# Side-chain swaps in a minibinder against TsaE

The target was the tRNA threonylcarbamoyladenosine biosynthesis protein TsaE from Rhodospirillales.

Target sequence: MIQTDSPNTRAVTLPSEEATAALARRLAAALAPGDLVALRGDLGAGKSALCRALIRAVTEEDAEVPSPTFTLVQTYDTDIGPVWHFDLYRLSGPDEVTELGWDEARAEAVLLVEWPDRLGPLLPADRLDVTMSFAGPTERRATLTGHGAWESRLTTLDLSALERP

Starting binder sequence: MYRAGDLRLRVRLEQLSPNIVRLRFQIWRRDDPGVRRPAIVLFVASPEEAERESRRTIAERLRELAAASARRAAR

Predicted structure:
């Protein structure tokens, strides 16, 4: 058990990009259609890197996942079903989210959502929050908080050996 | 229609609002009945920038597909 603050929260230090990729693989193994991962943290803290690593872990395509420039949504056909990656930084609120295919995504996909506060009331109560923060020039800290069914599911997630370089 | 090695690509552009454009892709191989249908939704500064940003995004996707096709051929 690696709980530091509360039973619904777990944290790990990620000493490298490879550790971020390893976390991504662990998350991918636990995710299924209907699940939503809400990604929080400042620009450059590793949210997009975690998303890209997760998508690479569940797709057979060897192509690099596109970089986040002005992209709001990208969808992927993957081994765990459809994955929709939302980056809502440029949106001011939830009014436009339906136009992006939100209802379809909620019905059939695994959702990875960066800047989830832009969802407002659309943010589901049943979700996994992952907050990425800086812990050094190459180090990141991931703080995972489970909501709803994820309160229990988070306790069984394998986070072992991620902090060892 | 576009080509990236052994892959074929077709793209449809839909202007969803003055600042939002959706690109719908169809990707297939000539000898493979499966078609992949990913989508990308972009924020654009204005409707007149939609074509430029879409062209850039399509070009990036084609380079990625060509690289993937080359790696498969080398196996």
């Amino acid at each position: 058990m690696i709980q530091t603050d509360s039973p619904n929260t777990r944290a790990v230090t990620l000493p490298s990009e490879e550790a971020t990729a390893a976390l991504a693989r662990r998350l991918a193994a636990a995710l299924a259609p209907g699940d939503l991962v809400a990604l929080r943290g400042d620009l450059g803290a590793g949210k997009s890197a975690l998303c890209r690593a997760l998508i690479r872990a569940v797709t057979e395509e060897d192509a690099e996942v596109p970089s986040p420039t002005f992209t709001l949504v990208q969808t992927y056909d993957t081994d765990i079903g459809p994955v929709w990656h939302f980056d809502l930084y440029r949106l001011s609120g939830p009014d436009e989210v339906t136009e992006l295919g939100w209802d379809e995504a909620r019905a059939e996909a695994v959702l990875l959502v960066e800047w989830p506060d832009r969802l407002g009331p659309l943010l589901p109560a049943d979700r996994l929050d992952v907050t990425m923060s800086f812990a050094g020039p190459t180090e990141r800290r991931a703080t995972l908080t489970g909501h709803g069914a994820w309160e229990s599911r988070l306790t069984t997630l394998d986070l072992s050996a991620l902090e060892r370089p | 229609m576009y080509r990236a090695g052994d892959l074929r690509l077709r793209v449809r552009l839909e202007q969803l609002s003055p600042n939002i454009v959706r690109l719908r892709f169809q990707i297939w191989r000539r000898d493979d009945p499966g078609v992949r249908r990913p989508a990308i939704v972009l924020f654009v500064a204005s409707p007149e920038e939609a074509e430029r940003e879409s062209r850039r995004t399509i070009a990036e996707r084609l380079r990625e597909l060509a690289a993937a096709s080359a790696r498969r051929a080398a196996r």

All structures and binding outcomes described here were predicted by computation, and none was measured.

## Round 1: Phe43 to Lys

In the Phe43 to Lys variant, the binder's predicted hold on the target was stronger. On binder strand 4, phenylalanine had made a backbone hydrogen bond with target Phe70 and rested against Leu72 and Arg90. Lysine kept these contacts, added hydrogen bonds to the target's Ser92 and Arg90 backbone, and formed a salt bridge with Glu96. Its long hydrocarbon stem probably stood in for the ring while its amine reached polar partners. The swap was carried forward.

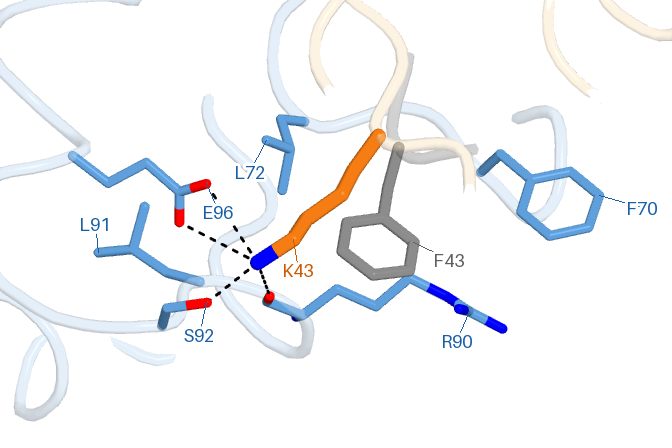
Phe43 to Lys, with the old side chain in gray, the new one in orange, and target residues including Phe70, Arg90, Ser92 and Glu96 in blue. Here and below, any dashes link polar atoms that lie close in one sampled model; some don't hold up in repeat predictions, and the text doesn't count them.

## Round 2: Ala39 to Gln

The binder was altered by swapping Ala39 to Gln, and its modelled grip tightened. This strand 4 position already hydrogen-bonded to target Thr75 through its backbone. Glutamine preserved that pairing and also lay against Thr75, suggesting that it covered surface beyond the reach of a methyl group. Gln39 was kept.

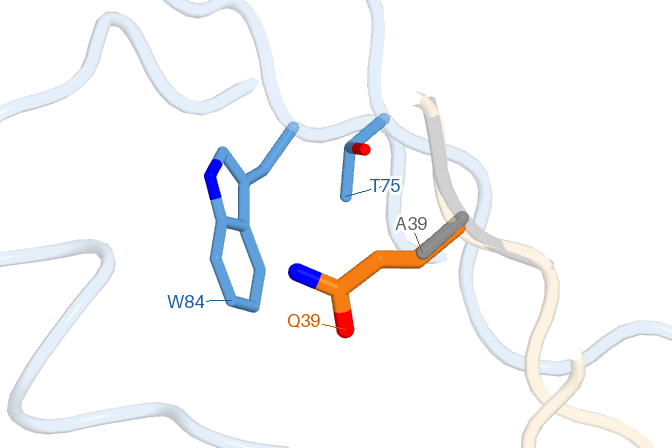
Ala39 to Gln beside target Thr75 and Trp84.

## Round 3: Lys43 to Phe

Judged against the best design so far, returning Lys43 to Phe made little difference to predicted binding. The polar bonds to target Arg90, Ser92 and Glu96 disappeared, while binder Ile20 and Val41 regained contact with target Leu72. That packing may have compensated, although the contacts did not explain why lysine's earlier advantage was absent here. Lys43 stayed.

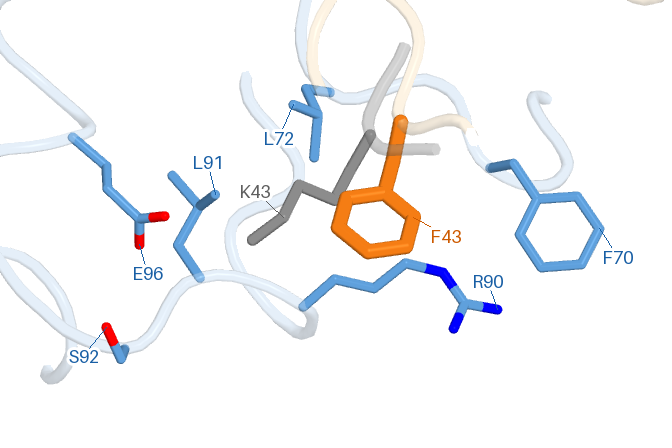
Lys43 to Phe among target Phe70, Leu72, Arg90, Ser92 and Glu96.

## Round 4: Ile20 to Met and Lys43 to Met

In the variant combining Ile20 to Met and Lys43 to Met, the computed hold was essentially unchanged. On binder strand 3, residue 20 shifted from target Glu96 and Leu100 to Leu72 and Glu99. Binder Met43 lacked lysine's side-chain bonds but lay against target Phe70, Leu72 and Arg90. Nonpolar contact may have offset the polar losses, though the swaps were not tested separately. Neither was kept.

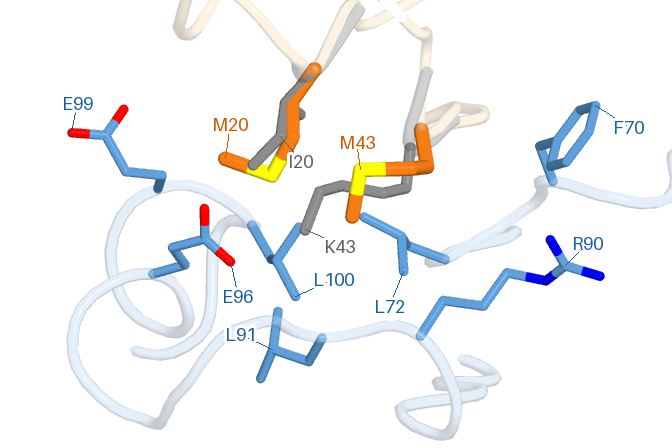
Ile20 to Met and Lys43 to Met with target Phe70, Leu72, Arg90, Glu96, Glu99 and Leu100.

## Round 5: Gln39 to Phe

Changing Gln39 to Phe left the binder's predicted grip about as it was. The ring retained the contacts with target Thr75 and reached Trp84, while binder Arg22 lost its hydrogen bond to the backbone of target Glu99. The added aromatic contact brought no evident net benefit, and Gln39 remained.

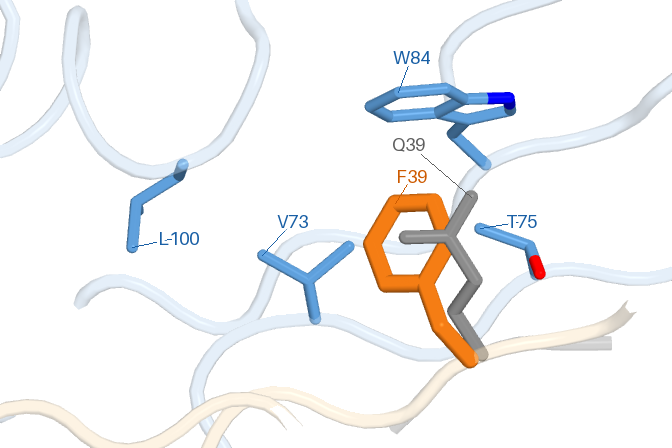
Gln39 to Phe near target Val73, Thr75, Trp84 and Leu100.

## Round 6: Leu7 to Tyr and Val41 to Ile

Relative to the best design so far, Leu7 to Tyr with Val41 to Ile conferred improved predicted binding. Leu7, on binder strand 2, had made no lasting target contact, whereas tyrosine hydrogen-bonded to target Asp62. On strand 4, Ile41 maintained the backbone pairing with target Leu72 and Val73, and its larger side chain touched Leu100 as well as Val73. Either the polar bond or the fuller hydrophobic packing could have produced the gain. Both swaps were carried forward.

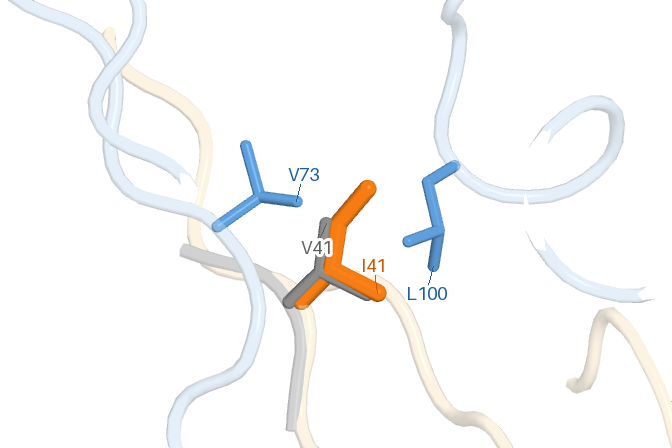
Val41 to Ile beside target Val73 and Leu100.

## Round 7: Arg37 to His

In the Arg37 to His variant, the modelled hold was about the same. Both residues in this binder loop hydrogen-bonded to target Asp77 through the backbone, which probably made the side chain's identity unimportant. Arg37 was retained.

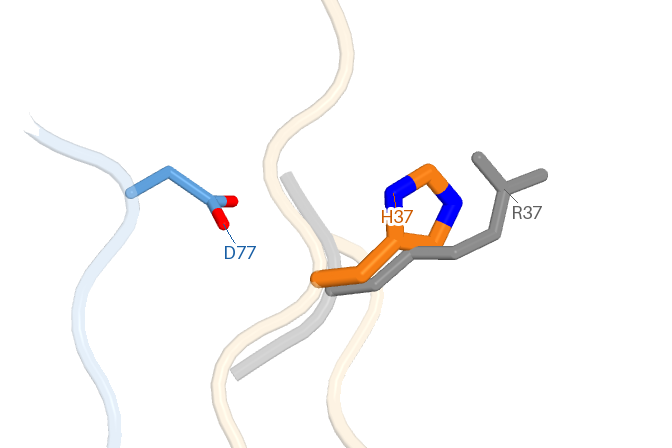
Arg37 to His next to target Asp77.

## Round 8: Gln39 to Leu and Glu53 to Trp

The binder received Gln39 to Leu and Glu53 to Trp, and its expected grip stayed much the same. Leu39 rested against target Thr75 and Trp84, as phenylalanine had. On the binder helix, Trp53 met target Phe70 just as glutamate did, so the larger side chain found no new partner. Greater hydrophobicity at these sites appeared to offer little, and neither swap was kept.

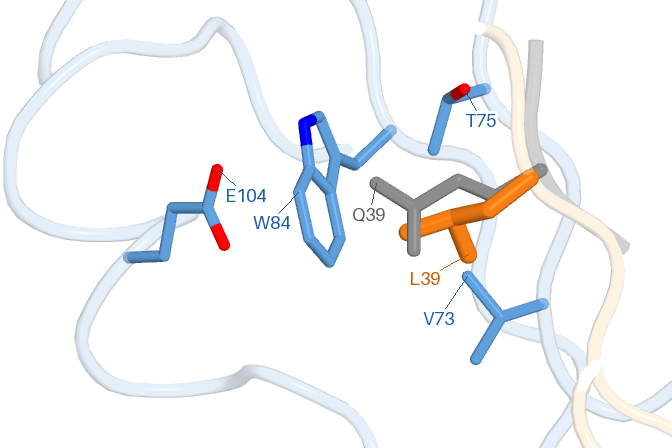
Gln39 to Leu with target Val73, Thr75, Trp84 and Glu104.

## Round 9: Arg71 to Val

Compared with the best design so far, Arg71 to Val conferred no clear change in computed binding. Near the end of the binder helix, arginine had only grazed target Asp62 and Glu64, and valine made no persistent contact. Neighbouring binder Arg72 lost its salt bridge to target Asp62, apparently at little cost. The swap was dropped.

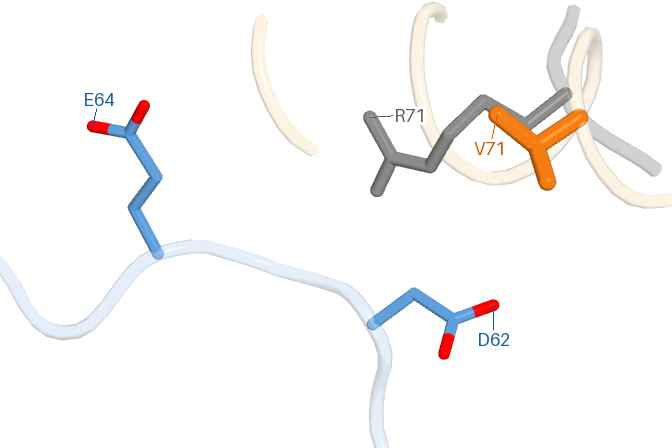
Arg71 to Val near target Asp62 and Glu64.

## Round 10: Ile40 to Thr

In the Ile40 to Thr variant, the predicted hold hardly changed. Isoleucine on binder strand 4 had leaned against target Gln74, and threonine hydrogen-bonded to it instead. Glutamine offers both a hydrocarbon stem and a polar amide, which may explain why either partner served. Ile40 stayed.

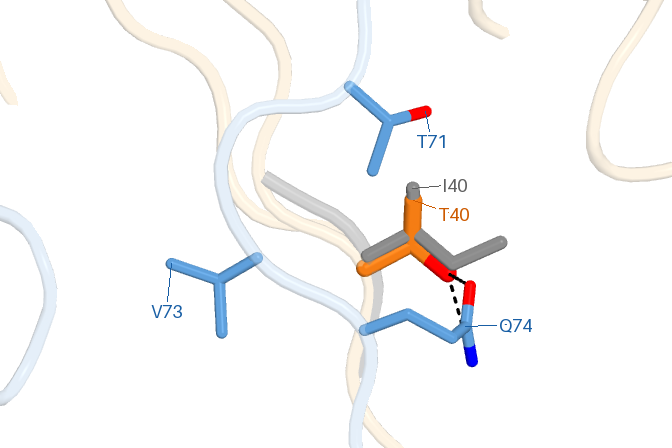
Ile40 to Thr beside target Thr71, Val73 and Gln74.

## Round 11: Lys43 to Ile

The binder was altered by swapping Lys43 to Ile, and its modelled grip loosened sharply. Isoleucine kept the backbone bond to target Phe70 and contacted Phe70, Leu72 and Arg90, but lost the Ser92 hydrogen bond and Glu96 salt bridge. Those losses alone were an unlikely cause, since phenylalanine and methionine had been tolerated without these bonds. Isoleucine branches at its β-carbon, and bulk so close to the backbone may have fitted poorly. Lys43 was retained.

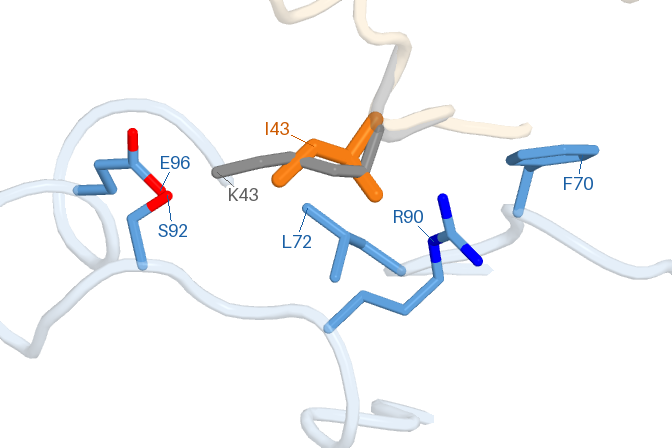
Lys43 to Ile among target Phe70, Leu72, Arg90, Ser92 and Glu96.

## Round 12: Lys43 to Ala

Against the best design so far, Lys43 to Ala conferred diminished predicted binding. Alanine preserved the backbone bond to target Phe70 and the contact with Leu72, but no longer reached Arg90, Ser92 or Glu96. The penalty was smaller than isoleucine's, suggesting that a short side chain cost less here than an ill-fitting one. The swap was discarded.

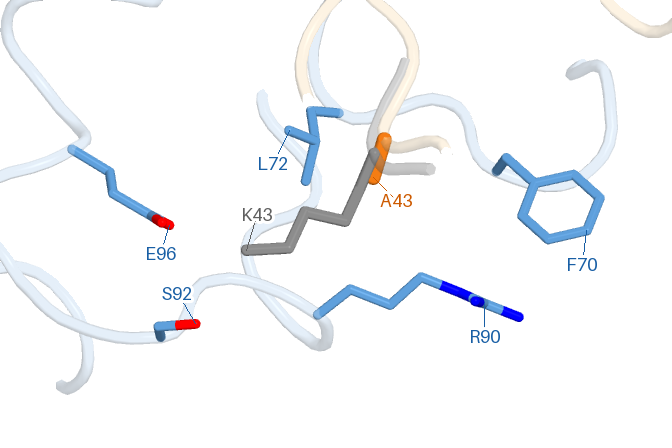
Lys43 to Ala with target Phe70, Leu72, Arg90, Ser92 and Glu96.

## Round 13: Arg36 to Asp

In the Arg36 to Asp variant, the computed hold was roughly unchanged. Arginine in this binder loop had only brushed target Ala63 and Asp77. Aspartate placed a negative charge close to Asp77, but a loop can move and water can screen charges, which may have softened the repulsion. Arg36 remained.

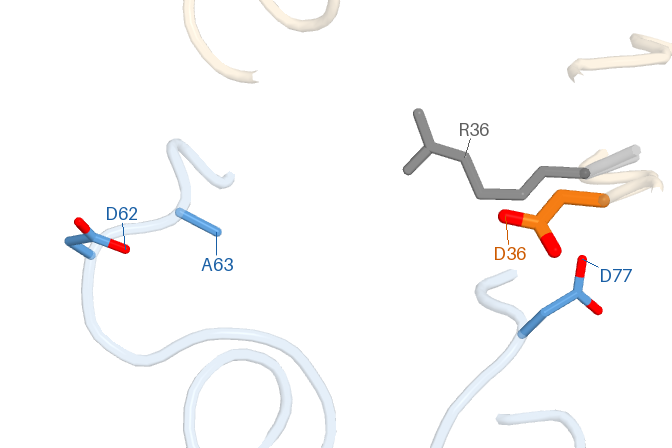
Arg36 to Asp near target Asp62, Ala63 and Asp77.

## Round 14: Asp32 to Arg and Glu64 to Ala

The binder was changed by Asp32 to Arg and Glu64 to Ala, which together tightened its predicted grip. Asp32, in a binder loop, had lacked a stable partner, whereas arginine formed salt bridges with target Glu60 and Asp62. Binder Arg29 also gained a bridge to Glu60, although Arg72 lost its bridge to Asp62. On the helix, binder Glu64 had lain against the target's own Glu64 and Pro66, and alanine only skimmed that glutamate. Both swaps removed negative charge near an acidic target loop, a plausible source of the gain, but their shares could not be separated. Both were carried forward.

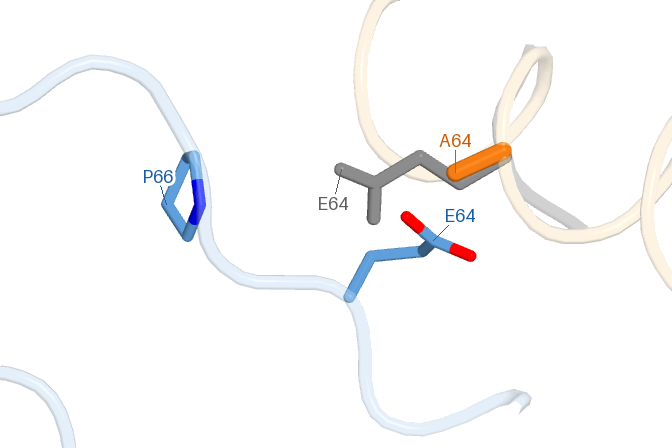
Binder Glu64 to Ala beside target Glu64 and Pro66.

## Round 15: Arg32 to Glu and Leu42 to Arg

Judged against the best design so far, Arg32 to Glu with Leu42 to Arg reduced modelled binding. Binder residue 32 lost its salt bridges to target Glu60 and Asp62, and the links from binder Tyr7 to Asp62 and binder Arg29 to Glu60 also disappeared. On strand 4, residue 42 moved from target Thr71 to Phe70. Repulsion from the acidic loop was a likely contributor, though a cost from Arg42 could not be excluded. Neither swap was kept.

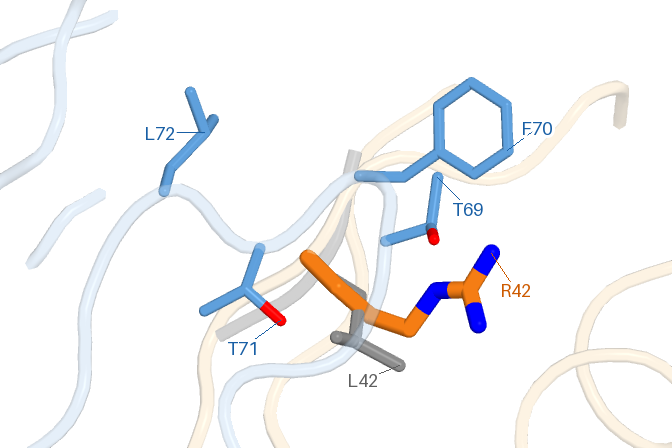
Leu42 to Arg alongside target Thr69, Phe70, Thr71 and Leu72.

## Round 16: Ala68 to His

In the Ala68 to His variant, the expected hold was much the same. Alanine on the binder helix had touched target Asp62, and histidine extended that contact to Glu61. Histidine is mostly uncharged at neutral pH, so it may have gained little from these acidic neighbours. Ala68 stayed.

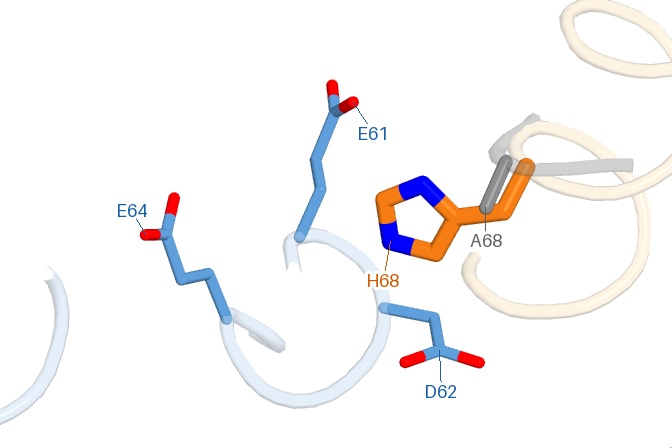
Ala68 to His near target Glu61, Asp62 and Glu64.

## Round 17: Leu65 to Pro

Swapping Leu65 to Pro loosened the binder's predicted grip. Both residues made only glancing contact with target Asp62, but proline lacks the backbone amide hydrogen that a helix relies on. Binder Arg29 and Arg32 lost their salt bridges to target Glu60, while binder Arg36 gained one to Asp62. These shifts suggested an indirect effect of disturbing the helix. Leu65 was retained.

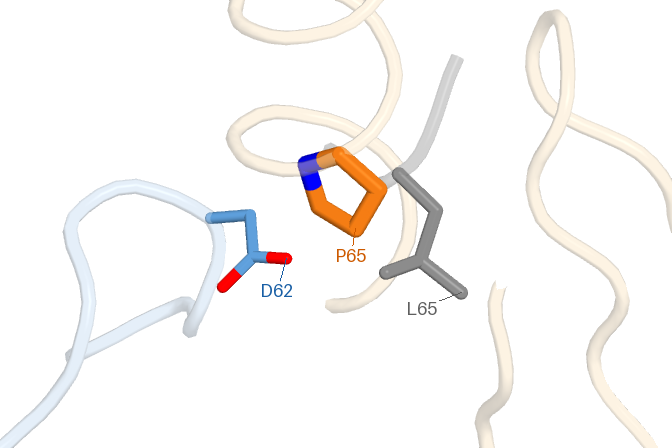
Leu65 to Pro next to target Asp62.

## Round 18: Ile41 to Leu and Lys43 to Ile

Relative to the best design so far, Ile41 to Leu with Lys43 to Ile greatly diminished computed binding. Binder Leu41 reproduced the contacts with target Leu72, Val73 and Leu100. Binder Ile43 touched only Leu72, losing the polar bonds to target Arg90, Ser92 and Glu96 and even the backbone pairing with Phe70. Given its effect alone in round 11, Ile43 was probably the main cause. Neither swap was kept.

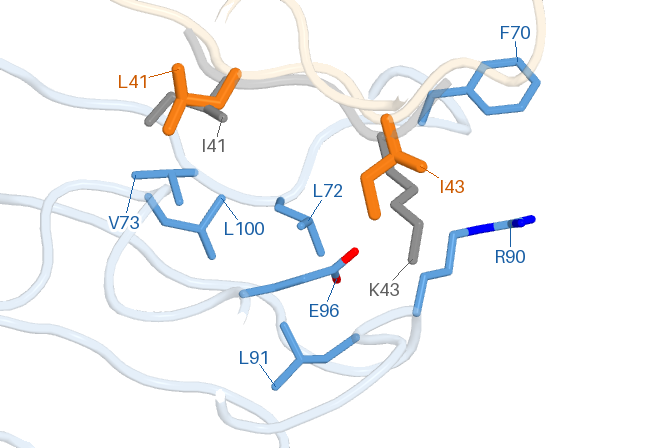
Ile41 to Leu and Lys43 to Ile with target Phe70, Leu72, Val73, Arg90, Glu96 and Leu100.

## The final design and the target's preferences

The best design overall came from round 14 and was predicted to bind far better than the start. It carried Leu7 to Tyr, Asp32 to Arg, Ala39 to Gln, Val41 to Ile, Phe43 to Lys and Glu64 to Ala.

Final binder sequence: MYRAGDYRLRVRLEQLSPNIVRLRFQIWRRDRPGVRRPQIILKVASPEEAERESRRTIAERLRALAAASARRAAR

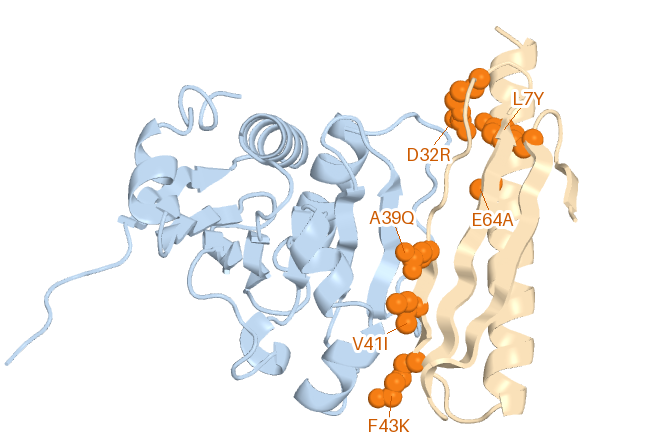
The final complex, with the target in pale blue, the binder in pale orange and side chains that differ from the start as orange spheres.

The predictions favored an interface built on binder strand 4, with positions 39, 41 and 43 pairing through their backbones with the target from Phe70 to Thr75. Position 43 called for a large side chain without β-branching: lysine reached target Ser92 and Glu96, although phenylalanine and methionine, the latter in a paired swap, could be comparable. At position 39, glutamine was preferred to alanine, and hydrophobic replacements added nothing evident. Position 41 offered an aliphatic side chain to target Val73 and Leu100, with isoleucine favored in combination with binder Tyr7.

Opposite the target's acidic loop, from Glu60 to Glu64, the favored designs had a hydrogen-bonding tyrosine at binder position 7, arginines at 29 and 32, and a neutral alanine at 64. The predictions argued against isoleucine or alanine at 43, proline in the helix at 65 and, on the evidence of paired swaps, an acidic side chain at 32.